User: The target is DhaS, the dihydroxyacetone kinase transcriptional activator from Erysipelotrichaceae. The site is a largely helical surface with a short stretch of loop.

Target sequence: MEYHKSVMKIALSGSLRELMTRNLFEKITIKKICDETGVIRATFYNYFDDKYDCLNWIVYHDLIEGTKEYVQKGDFGMIFTVILKTVDHYRSFYKAAYQVTGQNAFEDMIRDNMTIMLLDYLGRFRRPDYLSKYDNRTLAAYYAEALAFHIRTFAGSTKYSVDDMKQMMLDLMSNSFSDFVTKQK

Starting minibinder, 67 residues: MEKELEAYLEEAVLYYGPGNRKYRKAFIKAIRKQEGEGSSPEEVMENFKEWNAKYLKEHPEDFAHLQ

Predicted starting complex, target first:
């Protein structure tokens, strides 16, 4: 029984992901998701509360499960690579998903899941005795906003390759604002 | 075994499912058939591998892009 629970979530959410490339999210019904997957409506509600829960699960799967190995290894380079390759592969989905706004905005789902990932990373690798008056939640929230901005920018344009955006994200995380300006008297 | 089976099925649907609603429907039907028969995790793994290999062989154009 338990061995198929995540498989069902992947199948249902995969159908939602594909439906969003050709339908406005607000017009996608649970029936449509179920028809696309080959299950009855009651099956959907065994796994998700509603389509917003399903959409958030896609973000969780892409950002948390997809990066878990590299978060455990402390490998930011690979974390960014996995995220950017996933967004690039599903670019039509991500562009459509960013049109979901309001109380269940897709951008908030991205930021919130990015915050969770960064809290996990900080819990493992936080530098001791360095600016320690700022707790992990404050740091994660701050950097999650910046990373969410980069993901939105990357999803909305093909201007940057995966490698270009990855390098920019690493550079901007490795330098403070004051590093980009000349010293003043 | 149950965790190993879950991972195998997840990888299969993630790899073969995108862009192919017919595969996703057949995949779910195949898994539910095994559940209805009360198959062990080991039996499901073996039966699914056979089912999936047969499906890929019968629908080669659907998956040509994955090479």
């Amino acid at each position: 029984m338990e061995y198929h629970k995540s498989v069902m979530k992947i199948a249902l959410s995969g159908s939602l992901r594909e439906l969003m490339t050709r339908n406005l999210f607000e017009k996608i019904t649970i029936k449509k998701i179920c028809d696309e997957t080959g299950v009855i409506r009651a099956t959907f509600y065994n796994y998700f509360d509603d389509k917003y829960d399903c959409l958030n699960w896609i973000v969780y799967h892409d950002l948390i499960e997809g990066t878990k190995e590299y978060v455990q290894k402390g490998d930011f380079g690979m974390i960014f690579t996995v995220i950017l390759k996933t967004v690039d592969h599903y670019r039509s989905f991500y562009k459509a998903a960013y049109q979901v706004t309001g109380q269940n905005a897709f951008e908030d789902m991205i930021r919130d899941n990015m915050t969770i990932m960064l809290l996990d990373y900080l819990g493992r690798f936080r530098r001791p005795d360095y600016l320690s008056k700022y707790d992990n939640r404050t740091l994660a929230a701050y950097y999650a906003e910046a990373l969410a901005f980069h993901i939105r920018t990357f999803a909305g344009s093909t201007k940057y390759s995966v490698d270009d955006m990855k390098q920019m994200m690493l550079d901007l995380m490795s330098n403070s604002f004051s590093d980009f300006v000349t010293k003043q008297k | 075994m149950e965790k190993e089976l879950e991972a195998y099925l997840e990888e299969a649907v993630l790899y073969y499912g995108p862009g192919n609603r017919k595969y996703r429907k057949a995949f779910i039907k195949a898994i539910r058939k095994q559940e209805g028969e009360g198959s062990s995790p080991e039996e499901v793994m073996e039966n699914f591998k056979e089912w999936n290999a047969k499906y890929l062989k019968e629908h080669p154009e659907d998956f040509a892009h994955l090479q």

How should I read the comparisons?

Advisor: All structures and binding effects here are inferred by computation, not measured. Each design is built from the working design, the best so far, and compared with it.

User: Rate tryptophan in place of Glu6 plus arginine in place of Lys25 as edits to the binder.

Advisor: Neutral, most likely. The positions lie in the binder's first and second helices, respectively. Neither this design nor the start can be placed reliably on the target, so there are no contacts to compare. The start remains the working design.

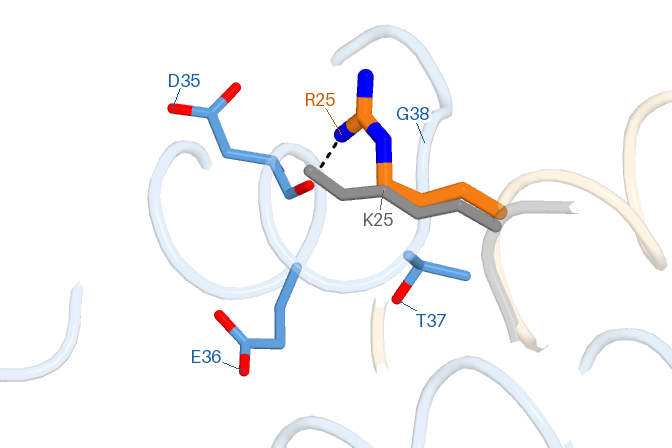
Arginine in place of Lys25, with the old side chain gray, the new one orange, and target Asp35, Glu36, Thr37 and Gly38 blue. In every panel, a dashed line is a polar contact in that particular model; the text follows the consensus of the predictions, so the two can differ.

User: Does valine in place of the binder's Glu35 damage the interface?

Advisor: Yes, binding likely suffers. The binder's placement is uncertain with or without this second-helix edit, so contacts cannot explain the loss.

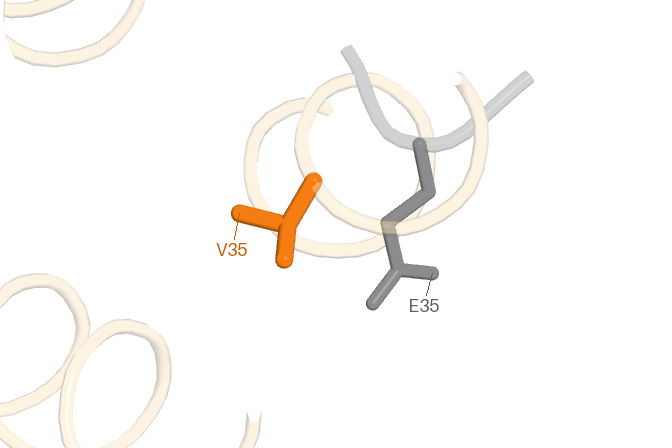
Valine in place of Glu35, with the old binder laid onto the new pose and no target residue near enough to draw.

User: What is the expected effect of phenylalanine in place of Leu14 with lysine in place of Glu35?

Advisor: They are expected to diminish binding. One edit sits in the first helix and one in the second, and the model again settles on no dependable arrangement. Neither can be blamed alone.

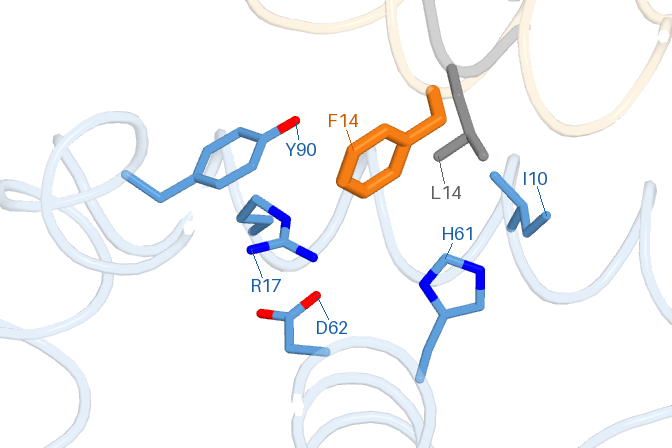
Phenylalanine in place of Leu14, with target Ile10, Arg17, His61, Asp62 and Tyr90.

User: Would arginine in place of Leu5 and alanine in place of Lys25 make the binder better?

Advisor: Probably not; it looks worse. The first helix gains a positive charge and the second loses one, but without a trustworthy complex the cause stays open.

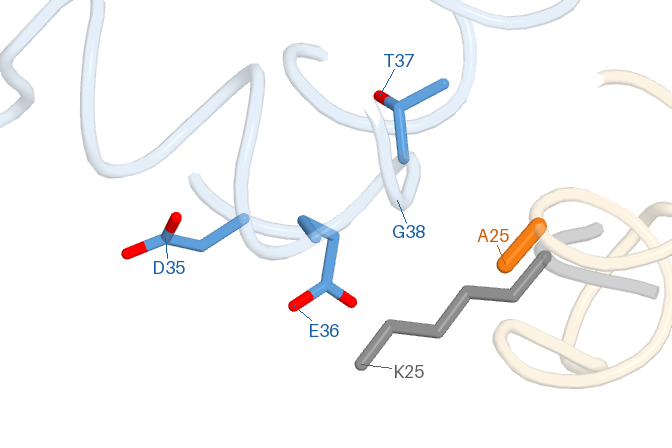
Alanine in place of Lys25, with target Asp35, Glu36, Thr37 and Gly38.

User: Is the design with glutamate in place of Pro18 worse at binding than the working design?

Advisor: No, it is predicted to be far better, and it becomes the working design. With proline in this loop, the binder has no clear placement. Now it has one, with binder Glu18 resting against target His89 and Tyr90 and hydrogen bonding to both. A carboxylate can accept hydrogen bonds that proline's side chain cannot, which plausibly anchors the loop. Removing proline's backbone constraint may also help.

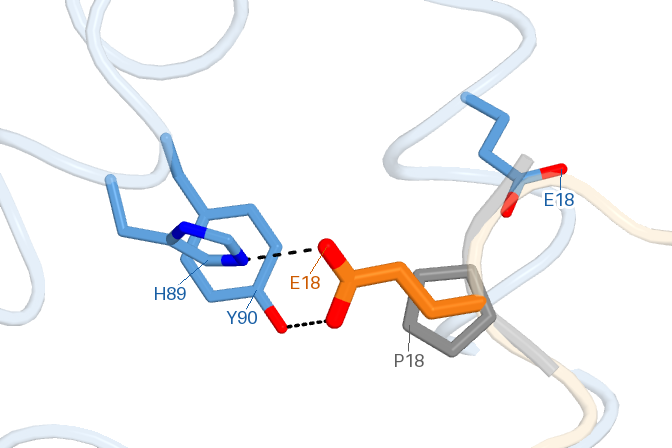
Glutamate in place of binder Pro18, with the target's Glu18, His89 and Tyr90.

User: True or false: valine in place of Glu35 would cost this new working design some binding.

Advisor: True, binding is predicted to fall. Binder Glu35 hydrogen bonds to target His4, whereas valine only leans against it. A salt bridge appears between binder Arg24 and target Glu36 but apparently does not compensate. This suggests that the histidine is better served by a polar partner, and Glu35 stays.

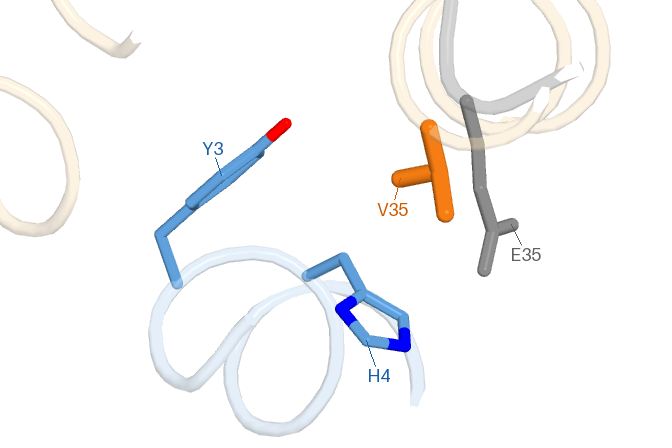
Valine in place of Glu35, with target Tyr3 and His4.

User: Rate serine in place of Phe27.

Advisor: Harmful, most likely. From the second helix, Phe27 covers target Val7, while the small, polar serine keeps no lasting contact. Binder Leu9, Glu10 and Val13 pick up contact with Val7, but Val13 leaves target Ile10 and binder Arg32 loses its hydrogen bond to target Thr43. The rearrangement seems a poor substitute for the hydrophobic ring.

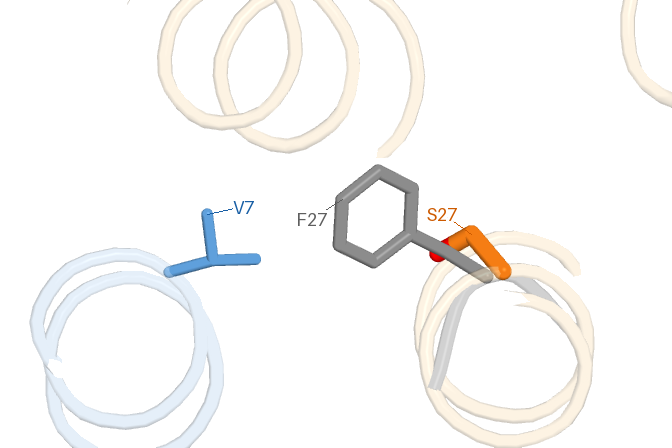
Serine in place of Phe27, with target Val7.

User: Do alanine in place of Leu9 and lysine in place of the binder's Glu18 damage the interface?

Advisor: Yes, binding likely suffers greatly, and the binder's placement becomes uncertain. In the working design, first-helix Leu9 lies against target Tyr3, and Glu18 bonds to target His89 and Tyr90. Alanine has less hydrophobic reach, and charged lysine cannot accept those hydrogen bonds. Either edit, or both, could be responsible.

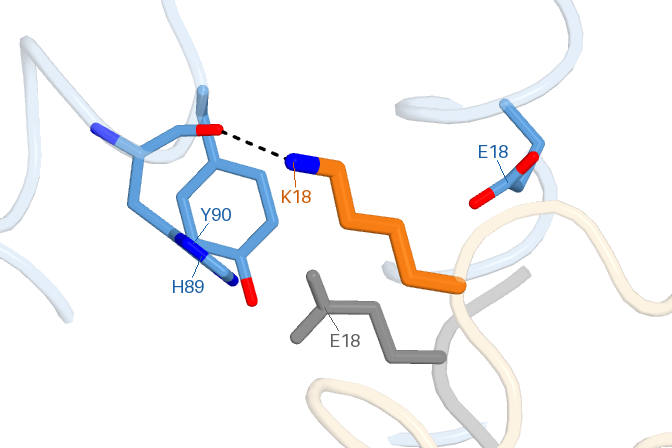
Lysine in place of binder Glu18, with the target's Glu18, His89 and Tyr90.

User: What is the expected effect of tryptophan in place of the binder's Glu18 with glutamine in place of Arg24?

Advisor: They are expected to diminish binding sharply, leaving no reliable bound arrangement. Tryptophan removes the carboxylate that engages target His89 and Tyr90. Arg24, in the second helix, hydrogen bonds to target Ser15 and forms a salt bridge with the target's own Glu18, a charge pairing that glutamine cannot supply. The two effects cannot be separated.

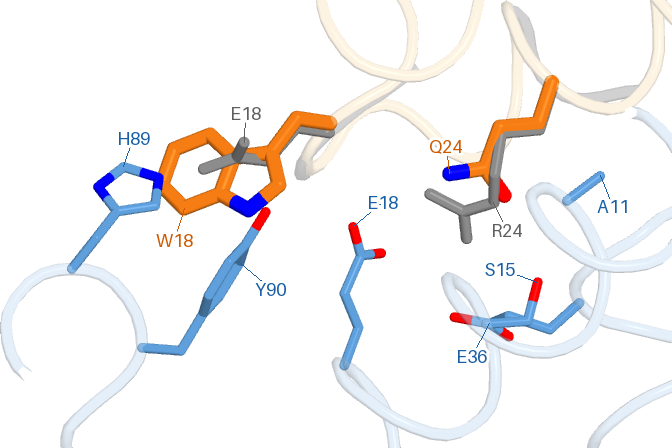
Tryptophan in place of Glu18 and glutamine in place of Arg24, laid onto the earlier design's pose, with target residues including Ser15, Glu18, His89 and Tyr90.

User: Would glutamine in place of Glu6 and valine in place of Ile28 make the binder better?

Advisor: Probably, yes, and both carry forward into the working design. Gln6 still touches target Tyr3 and Ser6 but lacks glutamate's hydrogen bond to Ser6. In the second helix, the smaller Val28 keeps contact with target Met8 and gives up target Ala11. Binder Arg32 also loses its bond to target Thr43. These are mostly losses, so the contacts do not explain the gain.

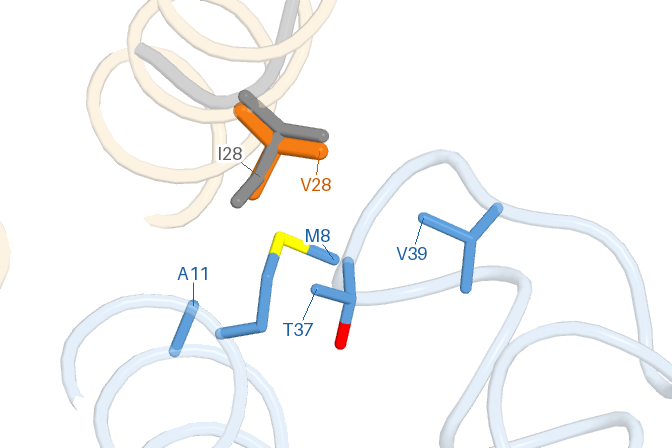
Valine in place of Ile28, with target Met8, Ala11, Thr37 and Val39.

User: Is the design with leucine in place of the binder's Glu2 worse than the working design?

Advisor: No, it is predicted to be about equivalent, and the edit is not kept. Early in the first helix, glutamate only grazes target Met1, Glu2 and Tyr3, while leucine settles against Tyr3. Binder Val13 gains contact with target Ala11, and binder Gln6 loses target Ser6. These shifts may cancel out or simply matter little.

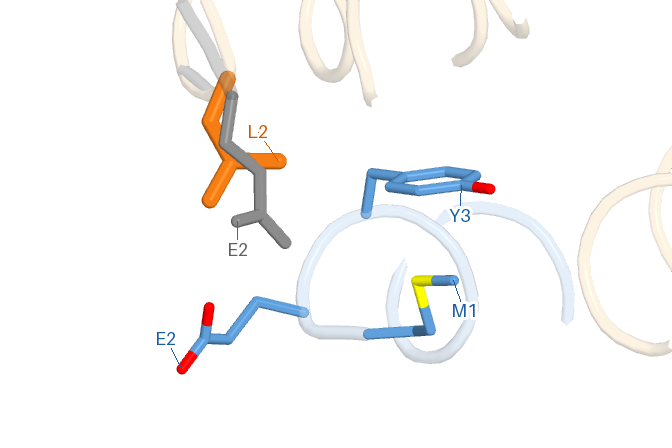
Leucine in place of binder Glu2, with the target's Met1, Glu2 and Tyr3.

User: True or false: lysine in place of Gln6 with alanine in place of Arg21 would cost some binding.

Advisor: False; it is predicted to gain binding and becomes the working design. Lys6 keeps glutamine's contact with target Tyr3 and trades target Ser6 for target Glu2, whose negative charge may suit it, though no salt bridge is modelled. In the second helix, Ala21 only brushes target Glu36, where arginine forms a salt bridge. Binder Arg24 also gains contact with target Ala11. The lost bridge seems dispensable, but neither edit earns the credit alone.

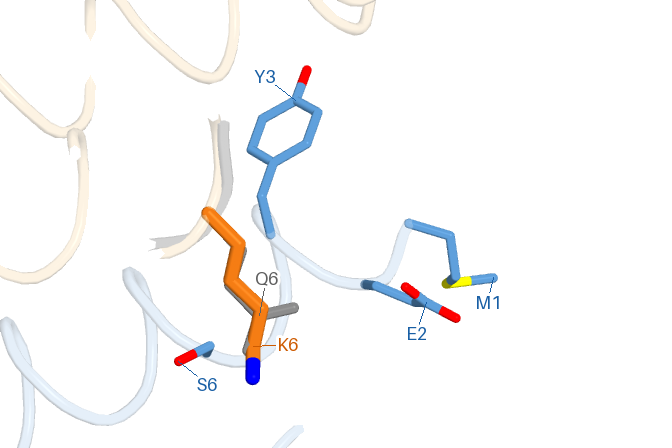
Lysine in place of Gln6, with target Met1, Glu2, Tyr3 and Ser6.

User: Rate lysine in place of Leu14.

Advisor: Neutral, most likely, so Leu14 stays. Both side chains lie against target Ile10 and His61. Lysine's long hydrocarbon stem can probably stand in for leucine here.

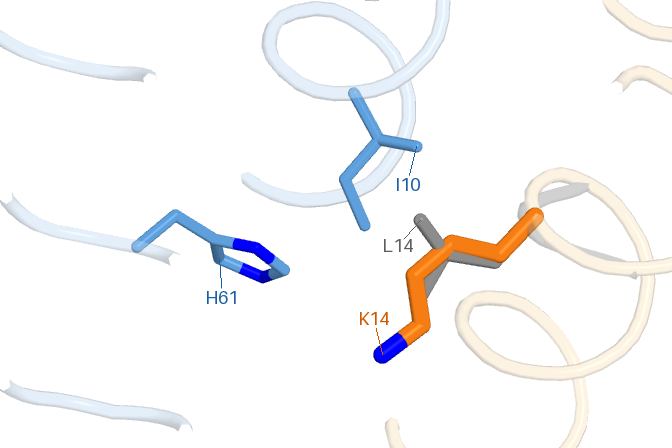
Lysine in place of Leu14, with target Ile10 and His61.

User: Does lysine in place of both Leu5 and Arg32 damage the interface?

Advisor: Yes, binding likely suffers badly. Leu5 sits against target Tyr3, while Lys5 finds no stable partner. In the second helix, Arg32 only skims target His4, Val39 and Thr43, whereas Lys32 hydrogen bonds to Thr43. Losing hydrophobic cover on the tyrosine plausibly outweighs that bond, although neither edit is tested alone.

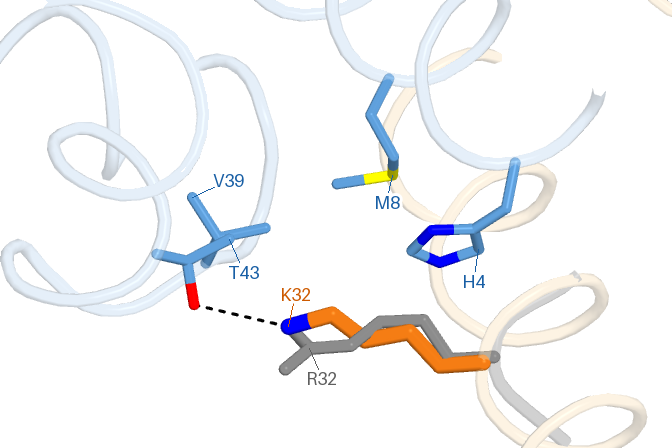
Lysine in place of Arg32, with target His4, Met8, Val39 and Thr43.

User: What is the expected effect of glutamine in place of Leu9 with aspartate in place of Glu10?

Advisor: These first-helix edits are expected to diminish binding greatly. Leu9 rests on target Tyr3, but polar Gln9 hardly reaches that residue or target Val7. Asp10 keeps glutamate's hydrogen bond to target Ser6 and its contact with target Ile10, packs less against Ser6, and adds a bond to the Val7 backbone. Binder Glu35 loses its bond to target His4. Weaker packing around Tyr3 is a plausible cause, though not an isolated one.

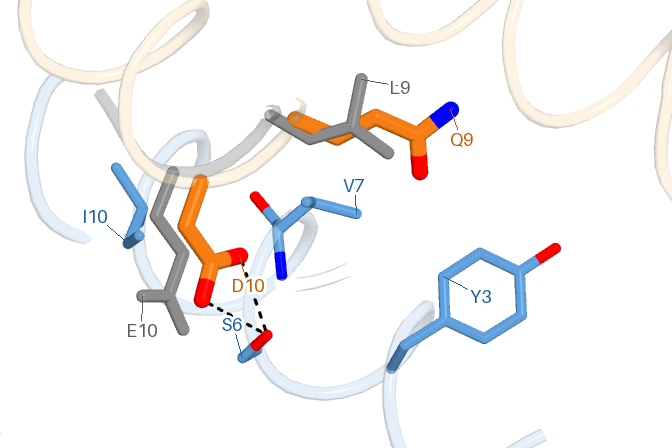
Aspartate in place of Glu10 and glutamine in place of Leu9, with target Tyr3, Ser6, Val7 and Ile10.

User: Which design is best overall?

Advisor: The working design carrying Lys6, Glu18, Ala21 and Val28. It is predicted to bind far better than the start, with a confidently modelled interface.

Its sequence: MEKELKAYLEEAVLYYGEGNAKYRKAFVKAIRKQEGEGSSPEEVMENFKEWNAKYLKEHPEDFAHLQ

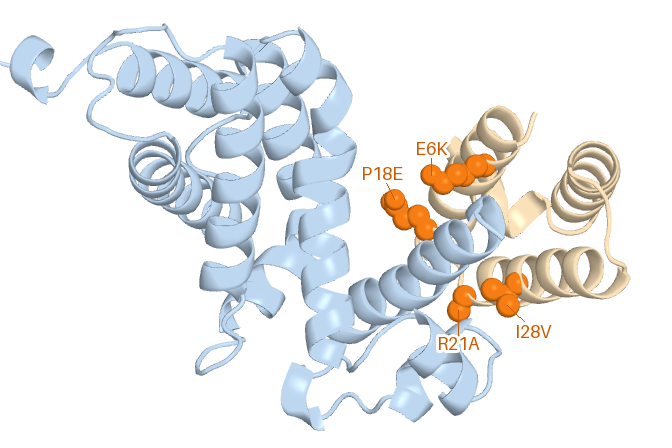
The whole final complex, with the target pale blue, the binder pale orange, and side chains that differ from the start as orange spheres.

User: What does this target want from a binder?

Advisor: Above all, the predictions favor glutamate at binder position 18, hydrogen bonding to target His89 and Tyr90. Single edits also support a large hydrophobic side chain at 27, over target Val7, and a hydrogen-bonding glutamate at 35, beside target His4.

Paired edits give less direct support for leucines at 5 and 9 against target Tyr3, and for arginine at 24 facing target Ser15 and Glu18. Binder Lys6, Ala21 and Val28 are favored only as parts of pairs. Position 2 tolerates leucine, and position 14 tolerates lysine.

The predictions argue against proline at 18, serine at 27 and valine at 35, and probably against small or polar replacements for the leucines on target Tyr3. They give little reason to trade that hydrophobic packing for an extra hydrogen bond elsewhere.